# Side-chain swaps in a minibinder against a DUF5675 protein

The starting design was a helical minibinder of 74 residues, modelled with two helices lying against a DUF5675 domain-containing protein.

Target: MEIIIIRYCYSRWGVMGALYIDGLCICHTCEHPDRHLSVGKYDVNLMGEKLFINSLIKCGKKAKYPAIRAGNGPFHSTDGSIIVGKYRASGLVINSEQTYNVLLKRADRCNKSDKSITLTIKDRKKNVYEIL

Starting binder: MSEKELAKEIAKAIHNEFVAELKEQPVNEKMKKYTIDFMSQFLSEEKLKEFEKNIDSYFKDPQKFKEFLEKLVQ

Predicted structure:
């Protein structure tokens, strides 16, 4: 299963994106304005009910693995985590728990089939709109 | 979802982020400025001035902030 996040807005309140699985837009994302992952590809590990991203990020005095998770905005993502939900404003999503449960069910089915989960983070280019 | 139900969901999300903000660090002037700026996305100028006047009490007692938000969505 390949998760693709296309970041479309960088603001002081957060980084907003769209999350795709198999070319289908599943939800919006929110990340911390300063503490977020670089663009690139990452492995994702489902451990319990958590989707950990296999990339260490320094969060204060300790390194942590960020996660794809529920929340509402940047203060739920200070560890580089990616908040899923429905867009309402820069730095704010709603319906996050419902959205995460949908993603978690997809990830659980993928994991039980011994298929890998990957995350690709991209920036939306100014002149490329057709992928949406 | 009705317009009223949507406003309640937005208020709940705002409150949840406010509570999370309080857990990250002790309150300071940079945090207050950020929070006022964030609230400007949702509040009229009149309500934003009210929020700014009361922000210290909201940081001390988040339940008062919840009540402020609930009045807005009545």
């Amino acid at each position: 299963m390949e998760i693709i996040i296309i970041r479309y807005c960088y603001s002081r309140w957060g980084v907003m994106g769209a999350l795709y699985i198999d070319g289908l837009c599943i939800c919006h994302t929110c990340e911390h304005p300063d503490r977020h992952l670089s663009v690139g590809k990452y492995d994702v590990n489902l451990m319990g009910e958590k989707l950990f991203i296999n990339s260490l990020i320094k969060c204060g005095k300790k390194a942590k693995y960020p996660a794809i998770r529920a929340g509402n905005g940047p203060f739920h993502s200070t560890d580089g985590s990616i908040i899923v939900g429905k867009y309402r404003a820069s730095g704010l999503v709603i319906n996050s728990e419902q959205t995460y449960n949908v993603l978690l069910k997809r990830a659980d089915r993928c994991n039980k089939s011994d298929k890998s989960i990957t995350l690709t983070i991209k920036d939306r280019k100014k002149n490329v709109y057709e992928i949406l | 979802m009705s317009e009223k139900e949507l406003a309640k969901e937005i208020a709940k999300a705002i409150h949840n982020e406010f509570v999370a903000e309080l857990k990250e660090q002790p309150v300071n002037e940079k945090m207050k400025k950020y929070t006022i700026d964030f609230m400007s996305q949702f509040l009229s100028e009149e309500k934003l001035k009210e929020f700014e006047k009361n922000i210290d009490s909201y940081f001390k007692d988040p339940q008062k902030f919840k009540e402020f938000l609930e009045k807005l969505v009545q």

On binder helix 1, L6 and I10 rested on target R88, A13 and I14 met target L92, and N16 through E24 followed the target's N72–T78 stretch. Helix 2 set Y34, F38 and F42 against a surface formed by target W13, F75, A89 and L92, while binder D37 made a salt bridge with target R12.

All structures and outcomes here were computed, not measured. Each round was compared with the reference, the best design up to that point.

## Round 1: A13->Y

The A13->Y variant was predicted to be a far weaker binder than the reference. Alanine's methyl group had fitted against target N72 and L92, whereas with tyrosine the binder could not be placed reliably. There was probably no room for a ring.

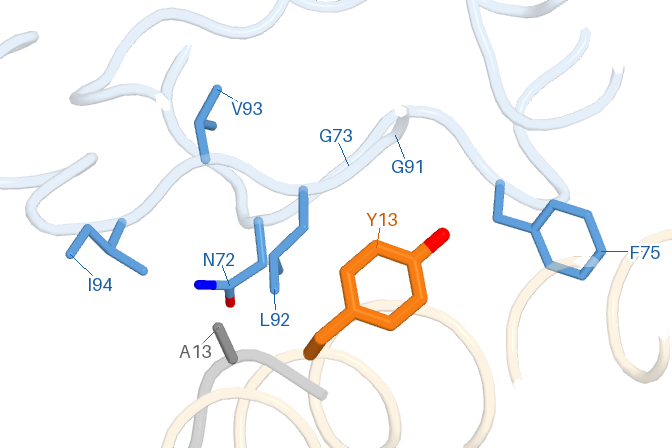
A13->Y near target N72 and L92, with the old side chain gray, the new one orange and target residues blue. These views use one predicted model apiece and draw its polar contacts as dashes; the description keeps to bonds found in a majority of the models.

## Round 2: A13->M/E17->D

Set against the reference, A13->M/E17->D was a much weaker binder in the prediction. Binder E17 had hydrogen-bonded to target H76 and the backbone of G73 and F75, and the variant had no dependable pose. Aspartate may have fallen short of those partners, methionine may have crowded position 13, or both.

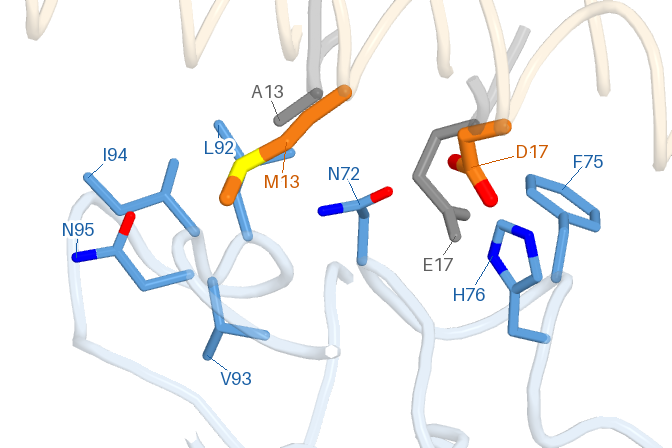
A13->M/E17->D laid onto the earlier pose, near target N72, F75, H76 and L92.

## Round 3: I10->V

I10->V left the binder with stronger predicted binding and was carried forward. Valine, one carbon smaller and still branched, leaned on target R88 just as isoleucine had. The contacts did not explain the gain.

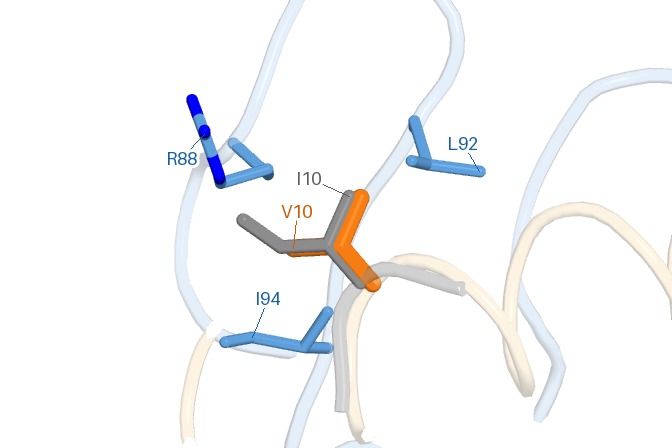
I10->V beside target R88, L92 and I94.

## Round 4: E46->D

The E46->D variant was about the same as the reference in computed binding and was not kept. Neither acid made lasting contact with the target from this site on helix 3. Binder E17 stopped packing against target H76, at no evident cost.

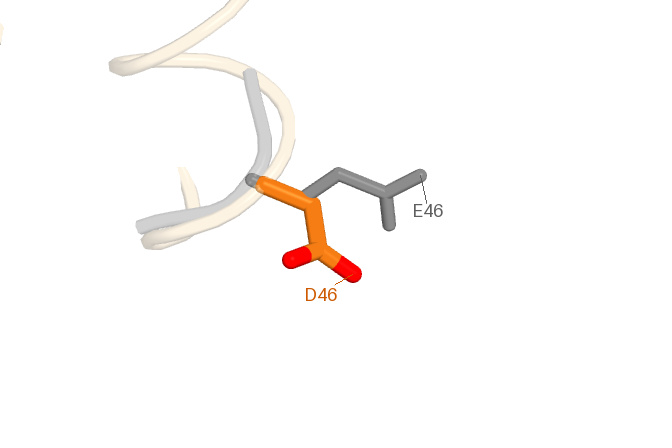
E46->D, with no target residue close enough to draw.

## Round 5: N16->D/F42->V

Compared with the reference, N16->D/F42->V was predicted to bind more weakly. Binder position 16 lost its hydrogen bond to target N72, and valine only grazed target R88 where phenylalanine had covered A89 and L92. Binder A13 and E17 also lost some packing, although E9 gained contacts with target I94 and N95. Either swap could have caused the decline.

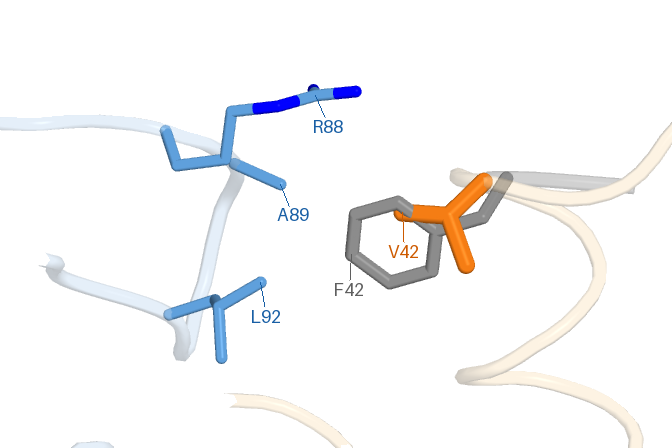
F42->V beside target R88, A89 and L92.

## Round 6: V10->R/F38->L

V10->R/F38->L left the binder far weaker in the model, with no trustworthy placement. Binder V10 had touched target R88, so arginine may have brought like charges together. On helix 2, leucine may have filled the space by target W13 and L92 less well than the flat ring of F38. The two effects could not be separated.

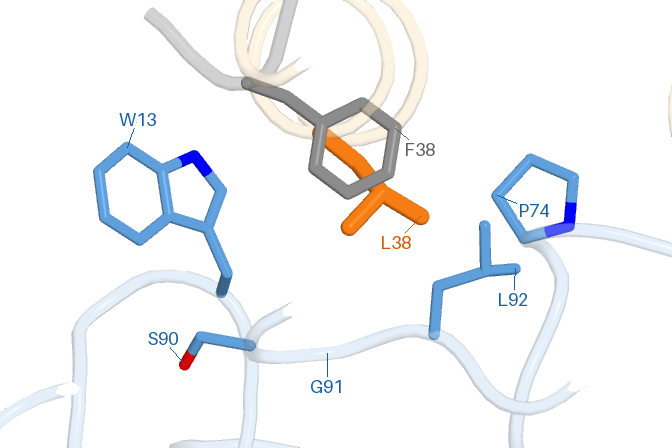
F38->L near target W13, G91 and L92.

## Round 7: A13->V/E17->L

The A13->V/E17->L variant was expected to bind far more weakly than the reference. Its position on the target was uncertain, so only the old contacts offered clues. Valine added bulk beside target N72 and L92, while leucine's side chain could make none of glutamate's hydrogen bonds.

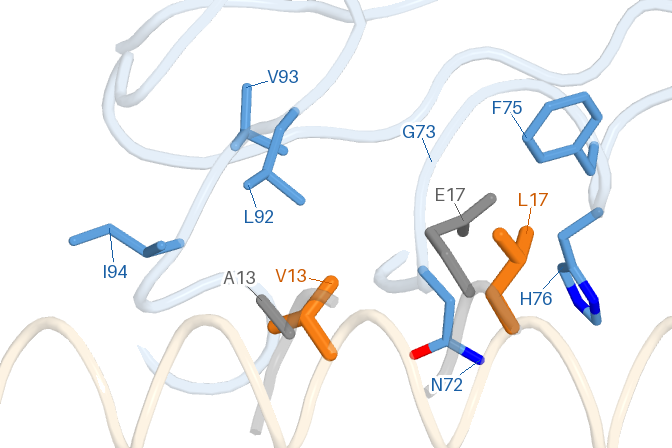
A13->V/E17->L near target N72, F75, H76 and L92.

## Round 8: E17->W/E46->D

Set against the reference, E17->W/E46->D was predicted to be a far stronger binder, and both swaps were kept. Tryptophan gave up glutamate's hydrogen bonds, lay against target F75 and L92, and hydrogen-bonded to the backbone of target G91. Its indole offers a broad nonpolar face and an NH donor, a plausible match for hydrophobic side chains beside a backbone carbonyl.

Binder Q25 also gained contact with target F75, while binder D37 and Q41 lost hydrogen bonds to target W13 and S90, respectively. Since E46->D alone had changed little and still made no stable contact, tryptophan most likely supplied the gain.

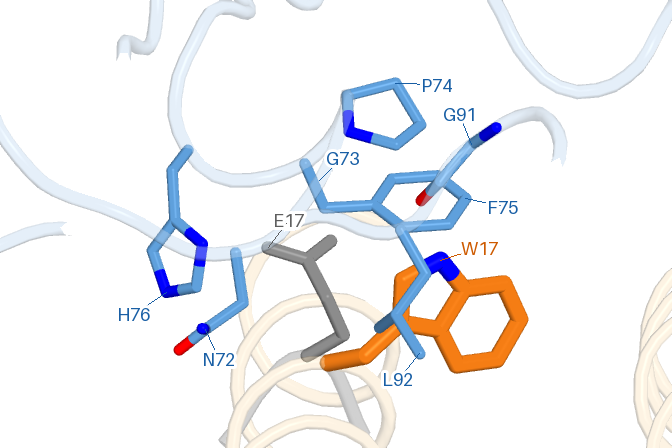
E17->W among target F75, H76, G91 and L92.

## Round 9: Q41->Y

Q41->Y left the binder with far weaker computed binding. Glutamine had only brushed target W13, A89 and S90 in the reference, yet tyrosine yielded no reliable complex. Light contact need not mean spare room, and the rigid ring may not have fitted.

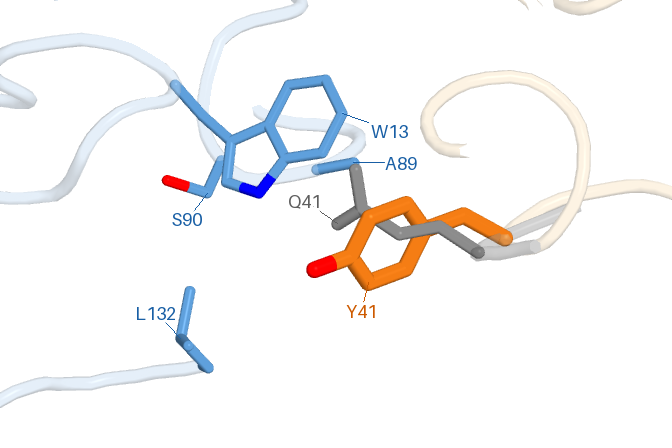
Q41->Y near target W13, A89 and S90.

## Round 10: W17->Y/E21->L

The W17->Y/E21->L variant was modelled as a much weaker binder than the reference. Tyrosine touched target P74, F75 and L92 but lacked the bond to G91, and leucine kept position 21 against target F75. Binder E24 also lost its hydrogen bond to target T78. The missing bonds may have mattered, though neither swap was tested alone.

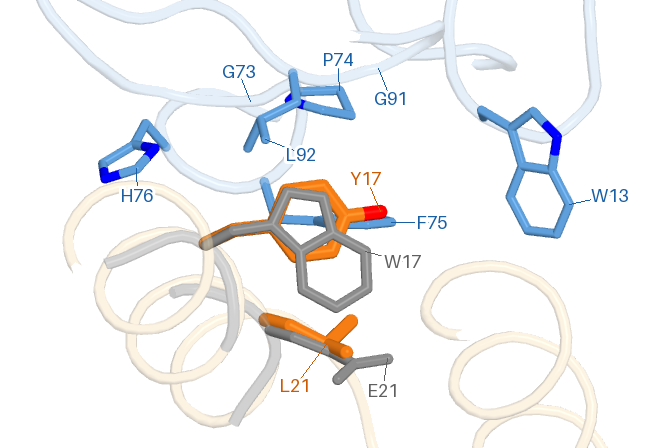
W17->Y/E21->L near target P74, F75, G91 and L92.

## Round 11: A13->I

Against the reference, A13->I was a far weaker predicted binder. Alanine's fit against target N72 and L92 gave way to an uncertain pose. Every larger residue tried here, alone or paired, had fared badly, suggesting that helix 1 ran too close to the target to accept them.

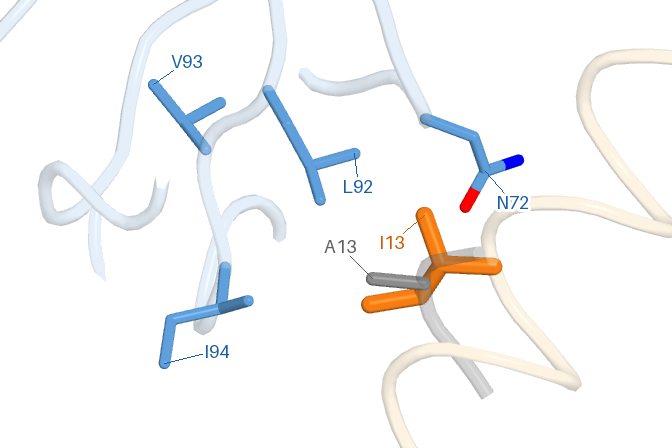
A13->I beside target N72, L92, V93 and I94.

## Round 12: I14->L/F42->L

I14->L/F42->L left the binder stronger in the prediction and became the new reference. Binder L14 settled against target L92, which isoleucine by then only skimmed, and L42 reached target R88 as well as A89 and L92. Binder F38 gained target G91 and binder Q41 recovered its bond to the target's S90 backbone, although A13 lost touch with target L92.

Together, the leucines may have seated both helices more snugly around this target strand. Unlike valine in round 5, leucine apparently had enough reach at position 42.

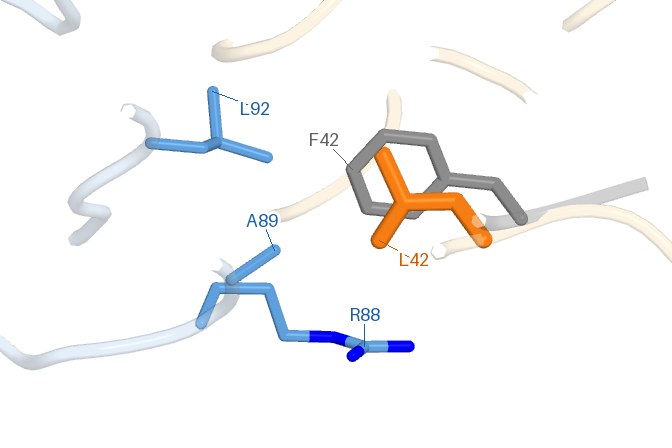
F42->L beside target R88, A89 and L92.

## Round 13: E21->F/Q25->R

The E21->F/Q25->R variant roughly matched the reference in predicted binding and was set aside. Phenylalanine stayed on target F75, while arginine, in the binder's loop, left F75 for a salt bridge with target D34. Binder E24 switched its hydrogen bond from target T78 to H32, and W17 lost its bond to target G91. Gains and losses may have cancelled.

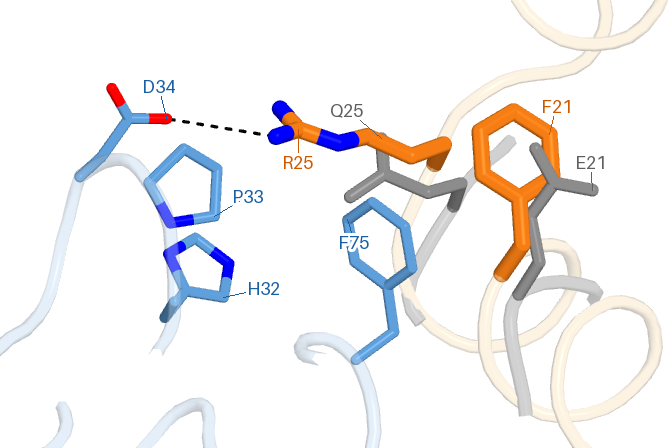
E21->F/Q25->R near target H32, D34 and F75.

## Round 14: M1->L/W17->Y

Set against the reference, M1->L/W17->Y was computed to bind far more weakly, and no convincing pose emerged. Binder M1 had scarcely reached target N95, whereas W17 had engaged target F75, G91 and L92. Together with round 10, this made the loss of tryptophan the likelier cause, without isolating it.

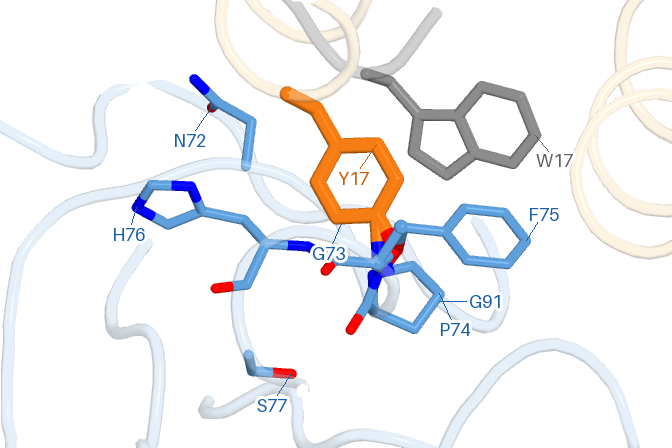
W17->Y near target P74, F75 and G91.

## Round 15: Q25->M/F38->V

Q25->M/F38->V left the binder much weaker in the model and without a settled position. Binder Q25 had rested on target F75, and F38 had spanned target W13, G91 and L92. Valine may have left a cavity there, and it also suits helices poorly, but methionine could have contributed.

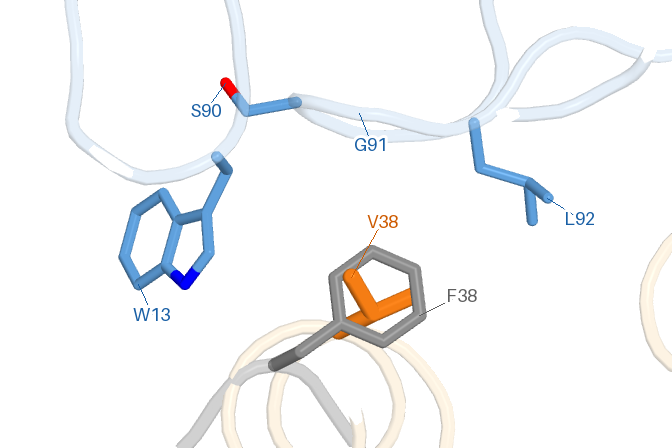
F38->V near target W13, G91 and L92.

## Round 16: E21->M/Q25->S

The E21->M/Q25->S variant was predicted to bind about as well as the reference, which stayed in place. Methionine preserved the contact with target F75, while the shorter serine hardly reached it. As in round 13, these two positions seemed tolerant.

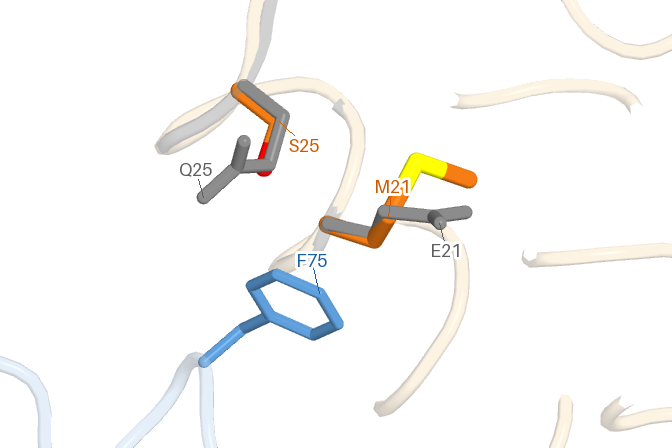
E21->M/Q25->S beside target F75.

## The resulting design and what the target favored

The best design came from round 12 and carried I10->V/I14->L/E17->W/F42->L/E46->D. It was predicted to bind far more strongly than the start, with a confidently modelled interface.

Final binder: MSEKELAKEVAKALHNWFVAELKEQPVNEKMKKYTIDFMSQLLSEDKLKEFEKNIDSYFKDPQKFKEFLEKLVQ

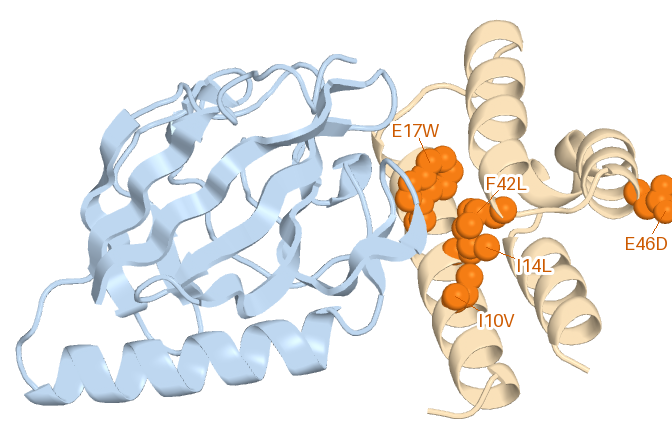
The final complex, with the target pale blue, the binder pale orange and side chains that differ from the start as orange spheres.

The predictions favored a closely fitted nonpolar core over target W13, F75 and L92. On the binder, that meant tryptophan at 17, combining packing with a bond to the target backbone, and a small alanine at 13. Valine suited position 10, leucines at 14 and 42 helped as a pair, and F38 appeared worth keeping, though it was only replaced alongside other swaps. Around this core, binder N16, E24, Y34, D37 and Q41 supplied polar contacts.

The predictions disfavored extra bulk at 13 and tyrosine at 41. Pairs that included arginine at 10, tyrosine in place of W17, a smaller residue at 38 or valine at 42 also fared poorly. Positions 21, 25 and 46 accepted some changes, but showed no predicted benefit of their own.